Side-chain swaps in a minibinder against Ureaplasma parvum UU111

The target is the uncharacterized protein UU111 from Ureaplasma parvum serovar 3: MNYKYSAEEKQIIYNYILREYGQVDHIIFLSNEHIRVPIEYDILVIKKQNLQILMTFGLGAFKSHNHEENTQERAEIFLELPVDWDFNKHENMWPVHFLINIVKYSYSNHLTLKWLQTFINPSYFNKSNKIAGFLDLSWYGENSLECKINNDFFVSFYQILIIDDEELFYAKTNGIRALSKFFDDGKSRIVDLNRKSFVK

The starting design is a 76-residue minibinder: SRARVERIGNSDKWTPYEPSDDTGEEEVVLRVVLNDGFLIVFPSPSFLALLTAEKSPDGREVELRSDDGRVYRIIL

Predicted starting complex, target first:
Amino acid sequence: MNYKYSAEEKQIIYNYILREYGQVDHIIFLSNEHIRVPIEYDILVIKKQNLQILMTFGLGAFKSHNHEENTQERAEIFLELPVDWDFNKHENMWPVHFLINIVKYSYSNHLTLKWLQTFINPSYFNKSNKIAGFLDLSWYGENSLECKINNDFFVSFYQILIIDDEELFYAKTNGIRALSKFFDDGKSRIVDLNRKSFVK
Amino acid sequence: SRARVERIGNSDKWTPYEPSDDTGEEEVVLRVVLNDGFLIVFPSPSFLALLTAEKSPDGREVELRSDDGRVYRIIL
Repeated sequence: MNYKYSAEEKQIIYNYILREYGQVDHIIFLSNEHIRVPIEYDILVIKKQNLQILMTFGLGAFKSHNHEENTQERAEIFLELPVDWDFNKHENMWPVHFLINIVKYSYSNHLTLKWLQTFINPSYFNKSNKIAGFLDLSWYGENSLECKINNDFFVSFYQILIIDDEELFYAKTNGIRALSKFFDDGKSRIVDLNRKSFVK
Repeated sequence: SRARVERIGNSDKWTPYEPSDDTGEEEVVLRVVLNDGFLIVFPSPSFLALLTAEKSPDGREVELRSDDGRVYRIIL
């Protein structure tokens, strides 16, 4: 009953991740108690020179339906964190919970994992107005933006960009594409709960 | 907190791993951390194989299996 990659699919997708994203520094294994959806996935941490990538691995076994295009979407989603983020510290585990909550929220609400899909994040940030996020196109995947298993099995990779309530309202008024352009400096794509809002 | 790692030799068996203390080459070592209920595994830089994990029914052990056939037992 659970969605999971086959061993062969895992190997192909893992090799794609190594090639296009980088070497895995560590793996955060998830249990059914953590994820509470019928999707078997774990979280890879990839260290780069100036940042870390926190990425789901296994989520693409589930096909989300794109009702607007009448298509199916398979995706992995990721965050970029500061390079010095230390997962040995208890207070630094919230990005893991954030990813898990986005997956639960998306599955439970039948949301498509696609470019520009928005999410509401249940508050682990009682003192922060960073309450949402959206999926943006990955800046990785220089050789291929998608991992192709076969002609009917493609896995897309989307970056979650965390936004505040003012930015969410801006996106509802002006369109999410207008909001996404504020992140074109690259540095703003790295998670920072203290980032000043782009909008008043 | 940390978990004790035991490397299982060739892929088919649970055996205790005793670290080599000779001056020879170091085997692949996994560092394992439990944090906020999550099992976090840090392979050595030379470790490129994909790992999968299966927890024992009593929750006291985890079997890590690599796609190149290596098996490790983690005693929690």

The site on the target centers on a strand running from Asp25 to Ile28, followed by Phe29 and Leu30 in a loop. On one side are the helical residues His34, His90, Met93, Val96, His97 and Ile100, with a loop from Phe87 to Lys89. On the other is a helix carrying Lys10, Gln11, Tyr14 and Leu18.

Nothing here is measured in the lab; structures and binding effects alike are computational predictions. Each mutant is made from the best design so far and compared with it, and every swap is in the binder.

The first mutant, V33A with L50I, is level with the start by the score. It trims a side chain in strand 1 and moves the branch point of one in a loop. Neither design can be placed reliably on the target, so there are no contacts to interpret, and the start is kept.

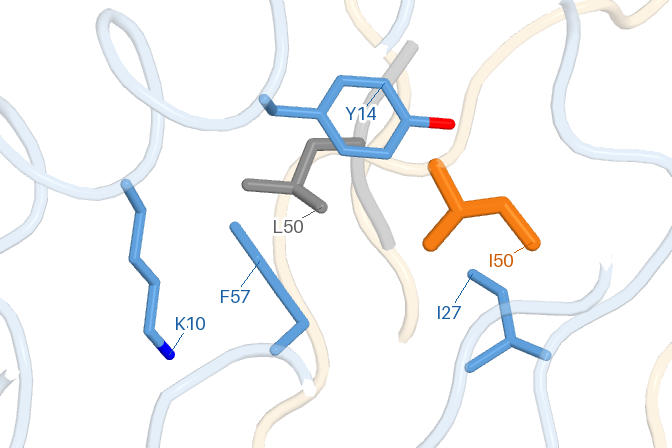
L50I near target Lys10, Tyr14, Ile27 and Phe57, with the old side chain gray, the new one orange and target residues blue. Here and below, any dashes link polar atoms that lie close in one sampled model; some don't hold up in repeat predictions, and the text doesn't count them.

Combining N35F, F38K and T52D gives a mutant predicted to bind worse. Strand 1 gains a ring, strand 2 trades one for a positive charge, and strand 3 gains a negative charge. With the binding mode uncertain before and after, the cause stays open.

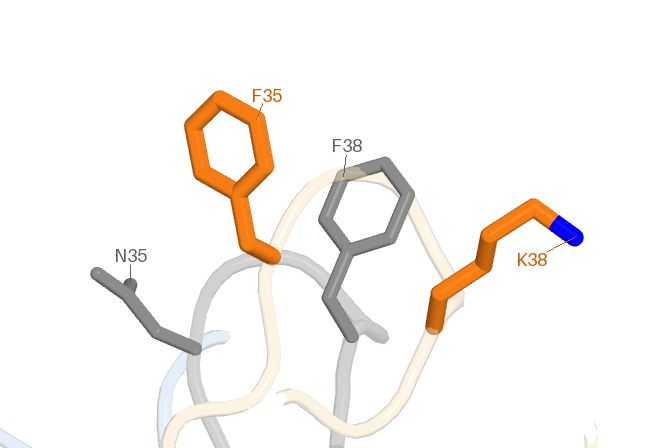
F38K and N35F, with the old binder laid onto the new pose and no target residue close enough to draw.

The loop swaps L48N and L50V are predicted to be helpful. The binder now takes up a defined position, with its Asn48 lying against target Leu18 and hydrogen bonding to Gln23, and its Val50 resting on target Lys10 and Tyr14. An amide offers a hydrogen bond that leucine cannot, and the shorter valine may fit the helix more easily, though either swap could be responsible. Both carry forward into the best design so far.

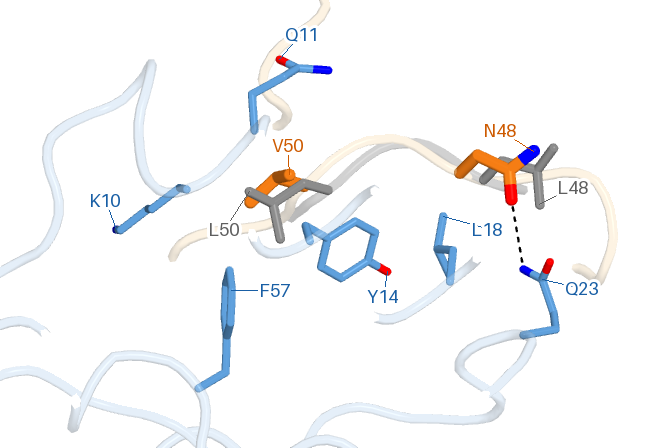
L50V and L48N among target Lys10, Gln11, Tyr14, Leu18, Gln23 and Phe57.

With I40Q and A49M, the design is inferior by the score. Binder Ile40, in strand 2, sits against target His26, Ile28 and Met93, while the binder's loop residue Ala49 only grazes target Tyr14. The mutant has no dependable placement. A polar amide probably suits that largely greasy patch poorly, although the added bulk at 49 may also matter.

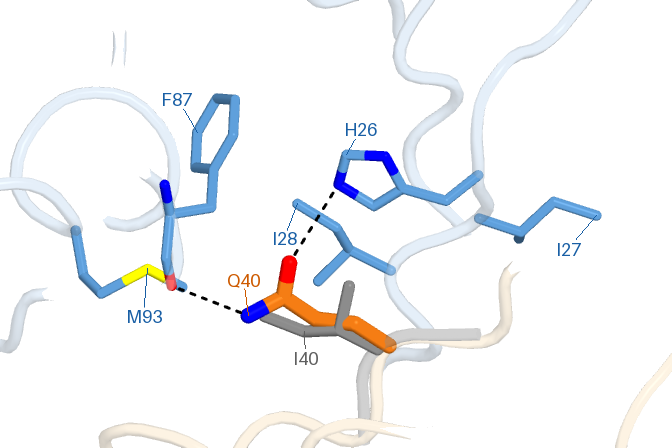
I40Q beside target His26, Ile27, Ile28, Phe87 and Met93.

F38R plus L51Y is predicted to bind far worse. From strand 2, binder Phe38 reaches into a pocket formed by target Ile28, Leu30, His34, Met93, Val96, His97 and Ile100, and binder Leu51, in strand 3, touches target Ile27. After the swaps, no reliable complex emerges. Burying arginine's charge in a mostly hydrophobic pocket should be costly, but its effect cannot be separated from the tyrosine's.

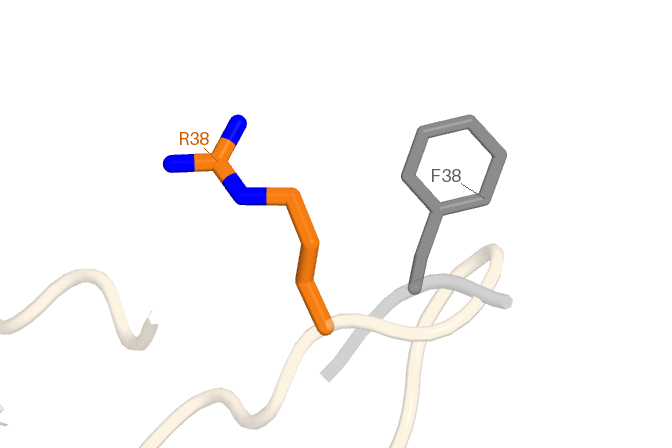
F38R, with the old binder superimposed on the new pose and no target residue near enough to show.

The pair V50F and A53Y is predicted to be harmful. Binder Val50 meets target Lys10 and Tyr14, and binder Ala53, in strand 3, meets target Phe29. Both small side chains become rings, and the binder's position becomes uncertain. Crowding at one or both spots is a reasonable guess.

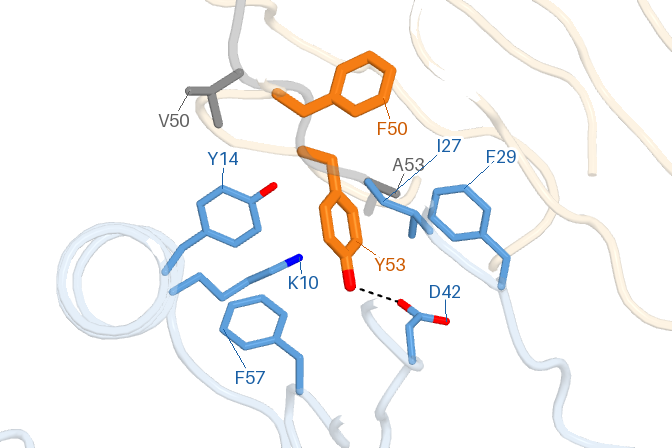
A53Y and V50F near target Lys10, Tyr14, Ile27, Phe29 and Phe57, with the old binder laid onto the new pose.

V33E together with F42Y is predicted to be harmless, though no better. Binder residue 33 only brushes target Asn88, whether as valine or glutamate. In strand 2, binder Tyr42 keeps the ring contact with target His26 and adds a hydrogen bond to target Asn88. Binder Asp36 also gains one to target His90, but binder Asn35 loses its bond to the target's Lys89 backbone, and binder Ile40 leaves target Met93. These changes may cancel out, and neither swap is kept.

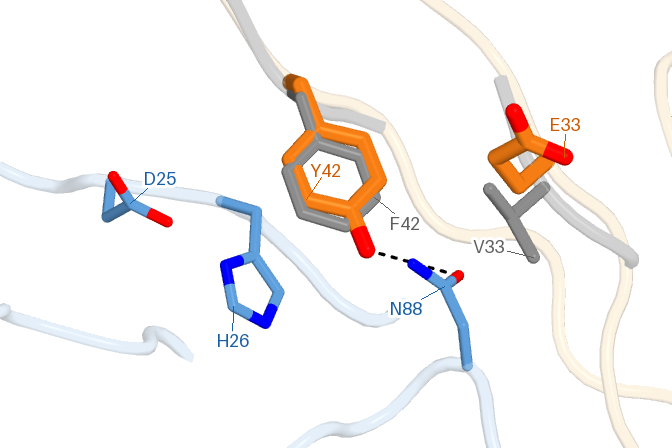
F42Y and V33E with target Asp25, His26 and Asn88.

A mutant carrying L39W and I40Y is far inferior by the score. Binder Leu39 leans on target Phe29 and pairs with it backbone to backbone, while binder Ile40 covers target His26, Ile28 and Met93. The mutant cannot be docked with confidence. Strand pairing needs a close approach, which adjacent bulky rings could prevent.

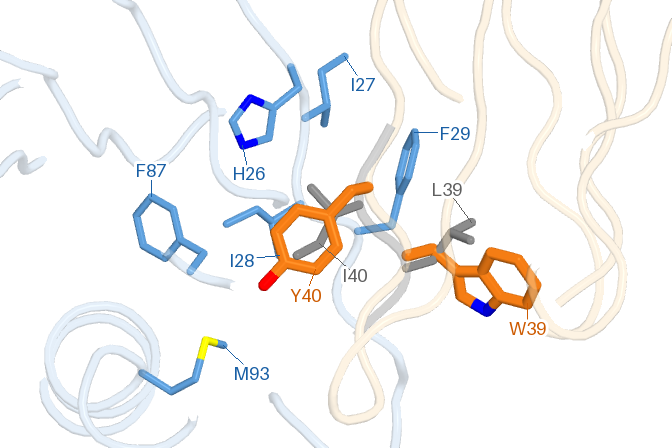
I40Y and L39W beside target His26 through Phe29, Phe87 and Met93.

Making F38H and D67E is predicted to be very harmful. Binder Asp67, in a loop, hardly reaches target Gln11, so suspicion falls on the loss of binder Phe38 from its pocket. Histidine keeps a flat ring but is smaller and more polar. The mutant gives no trustworthy pose to confirm this, though every replacement of that phenylalanine so far accompanies a worse prediction.

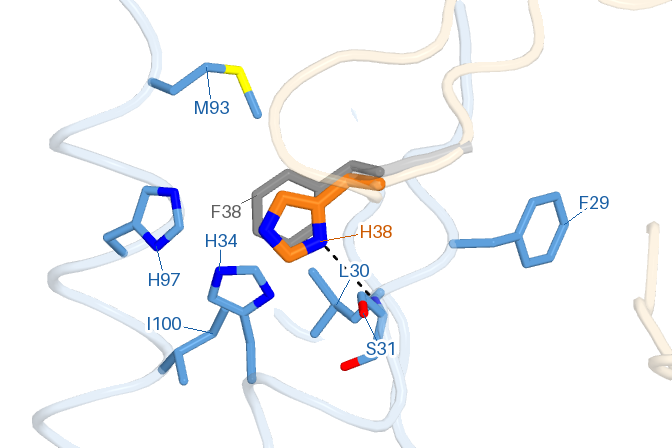
F38H among target Phe29, Leu30, Ser31, His34, Met93, His97 and Ile100.

V41F with T52Q is predicted to bind worse. Binder Val41, in strand 2, makes a backbone hydrogen bond with target Ile27 and touches Phe29, while binder Thr52 rests on target Lys10. Both replacements are larger, and the binding mode is no longer clear. A ring at 41 might push the paired strands apart, though the glutamine could contribute too.

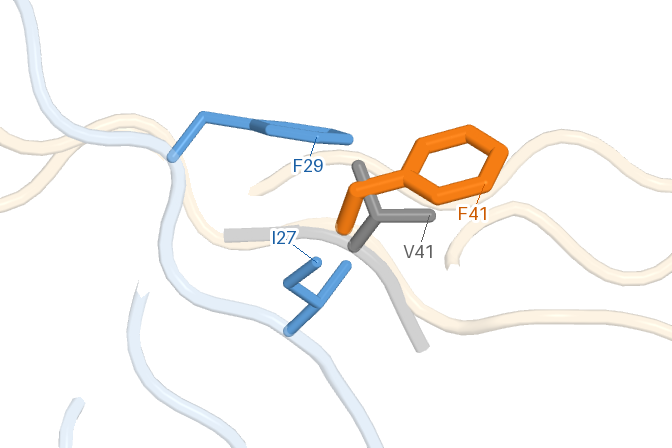
V41F next to target Ile27 and Phe29.

The triple swap G37A, F42R and V50F is inferior by the score. The backbone of binder Gly37, in a loop, hydrogen bonds to target His34, and alanine might restrict the shape that allows this. Arginine removes the ring lying on target His26, and phenylalanine again puts bulk by target Lys10 and Tyr14. The mutant's placement is unresolved, and any of the three could be at fault.

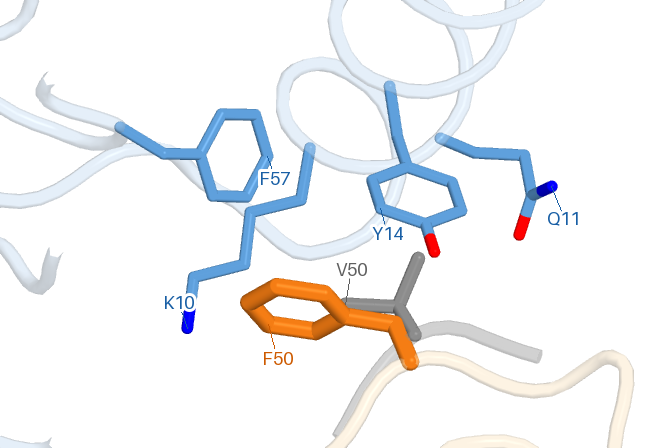
V50F with target Lys10, Gln11, Tyr14 and Phe57.

N35F, F42Q and V50P together are predicted to bind slightly better. Binder Asn35 touches target Met93 and hydrogen bonds to the backbone of target Phe87 and Lys89; the phenylalanine replacing it spreads over target Asn88, Lys89, His90 and Met93. Binder Gln42 stays on target His26 and bonds to Asp25, and binder Pro50 adds target Gln11 and Phe57 to valine's contacts.

Elsewhere, binder Asp36 switches its hydrogen bond from target His97 to His90, binder Ile40 loses target Met93, and binder Asn48 loses its bond to target Gln23. Broader packing may narrowly outweigh the losses. This becomes the best design so far.

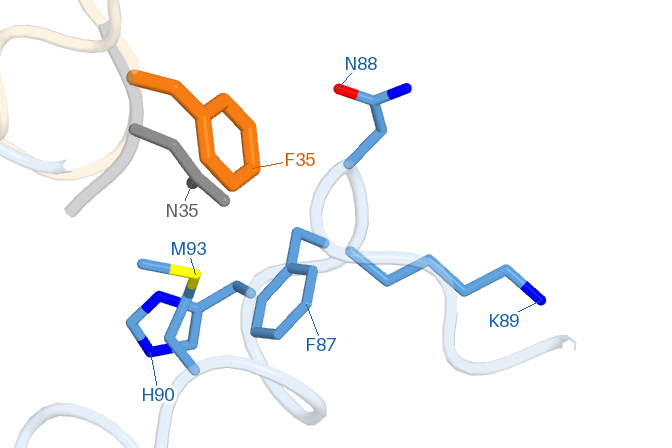
N35F against target Phe87, Asn88, Lys89, His90 and Met93.

Introducing V41Y and P50G leaves the design far inferior by the score, and without a credible pose. Tyrosine puts a ring where binder Val41 pairs with target Ile27, echoing V41F. Glycine removes the side chain that binder Pro50 sets against the target helix and probably loosens the loop. Either could explain the drop.

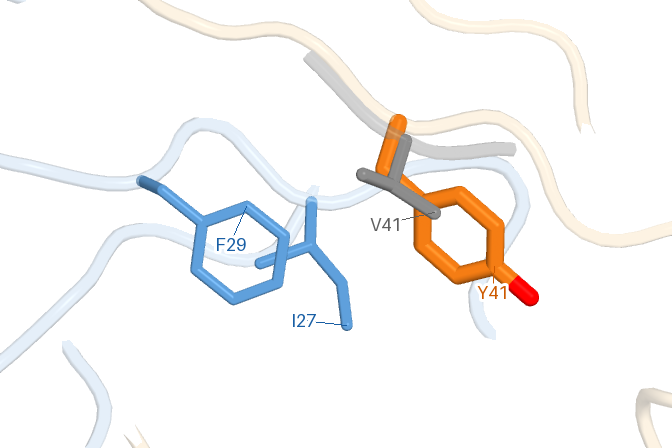
V41Y beside target Ile27 and Phe29.

The swaps I40M and Q42H are predicted to make little difference. Binder Met40 keeps target His26 and Ile28 and reaches Met93, while binder His42 keeps target His26 but lacks the bond to Asp25. Binder Phe35 picks up target Phe87, but binder Asp36, Phe38 and Pro50 lose packing against target His90, Ile100 and Lys10, respectively. Position 40 seems to tolerate a flexible nonpolar chain. The best design so far is unchanged.

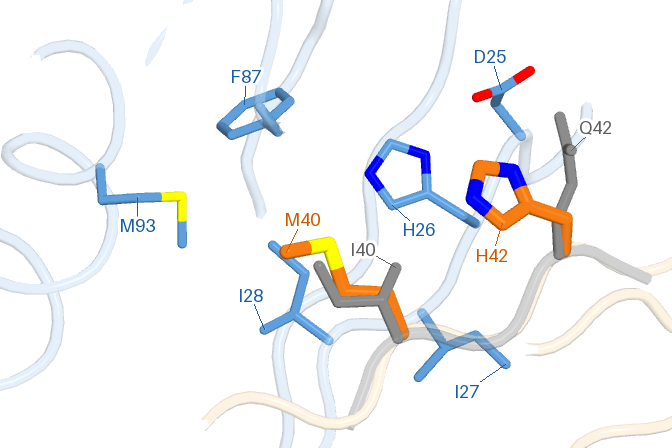
I40M and Q42H near target Asp25 through Ile28, Phe87 and Met93.

With F35K, Q42Y and P50Y, the design is predicted to bind worse. Binder Lys35 touches target Asn88 and Met93 and bonds to the former's backbone, but gives up the ring's contacts with target Lys89 and His90. Binder Tyr42 retains only target His26. Binder Tyr50 bonds to the backbone of target Ala7 and stays on the helix, but loses target Phe57, and binder Asp36 comes off target Met93. The new hydrogen bonds apparently do not make up for poorer packing.

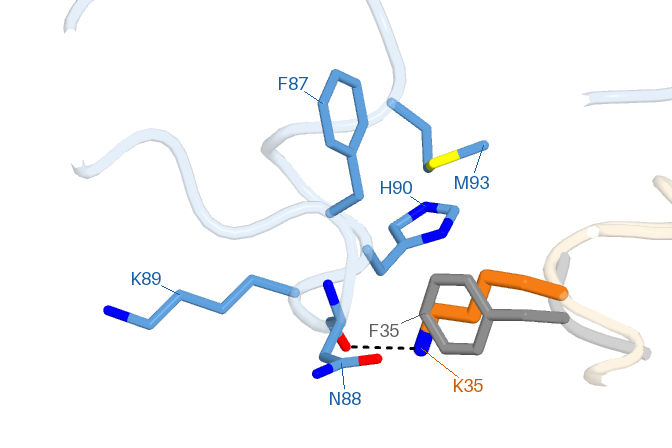
F35K with target Phe87, Asn88, Lys89, His90 and Met93.

Q42Y paired with P50V is superior by the score, and both are kept. Binder Tyr42 lies on target His26 without glutamine's bond to Asp25, and binder Val50 holds target Lys10, Gln11 and Tyr14 without Phe57. Since contacts are only lost, they do not explain the gain. The previous mutant also carries Q42Y, so its poorer showing points to lysine at 35, tyrosine at 50, or both.

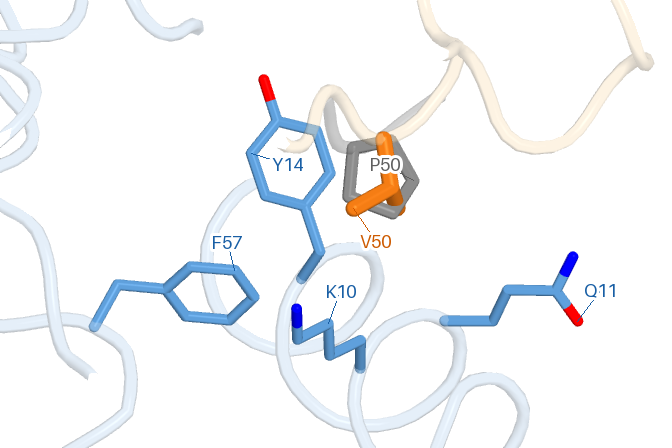
P50V against target Lys10, Gln11, Tyr14 and Phe57.

That mutant is the best overall: SRARVERIGNSDKWTPYEPSDDTGEEEVVLRVVLFDGFLIVYPSPSFNAVLTAEKSPDGREVELRSDDGRVYRIIL

It differs from the start by N35F, F42Y, L48N and L50V and is predicted to bind far better, although confidence in the modelled interface is only moderate.

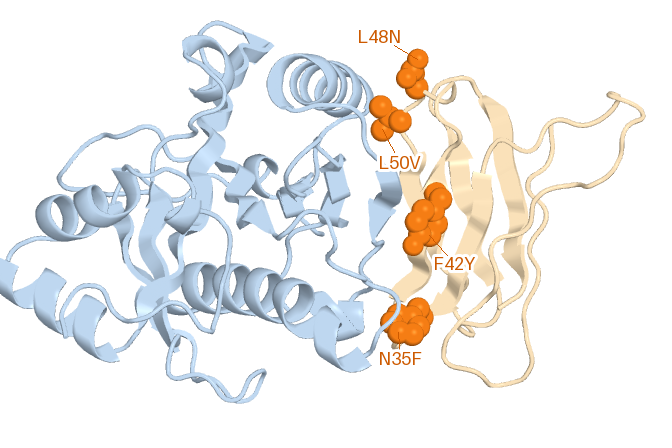
The whole final complex, with the target pale blue, the binder pale orange and side chains that differ from the start as orange spheres.

For this target, the predictions favor a binder strand whose residues 39 and 41 pair with the backbone of target Phe29 and Ile27, with phenylalanine at 38 filling the neighboring pocket. Along that strand they favor nonaromatic, nonpolar side chains: leucine at 39, isoleucine or methionine at 40, and valine at 41. Position 42 is more permissive, with tyrosine on target His26 in the best design. On one flank, binder Phe35 covers target Asn88 to His90 and Met93, while binder Asp36 and Gly37 hydrogen bond to target His90 and His34. On the other, a compact valine or proline at 50 suits target Lys10, Gln11 and Tyr14.

The predictions disfavor charged or polar replacements at binder position 38, glutamine at 40, rings at 39 through 41, and either a ring or glycine at 50. Every mutant combines swaps, so these preferences are inferences, firmest where the pattern repeats at 38, 41 and 50.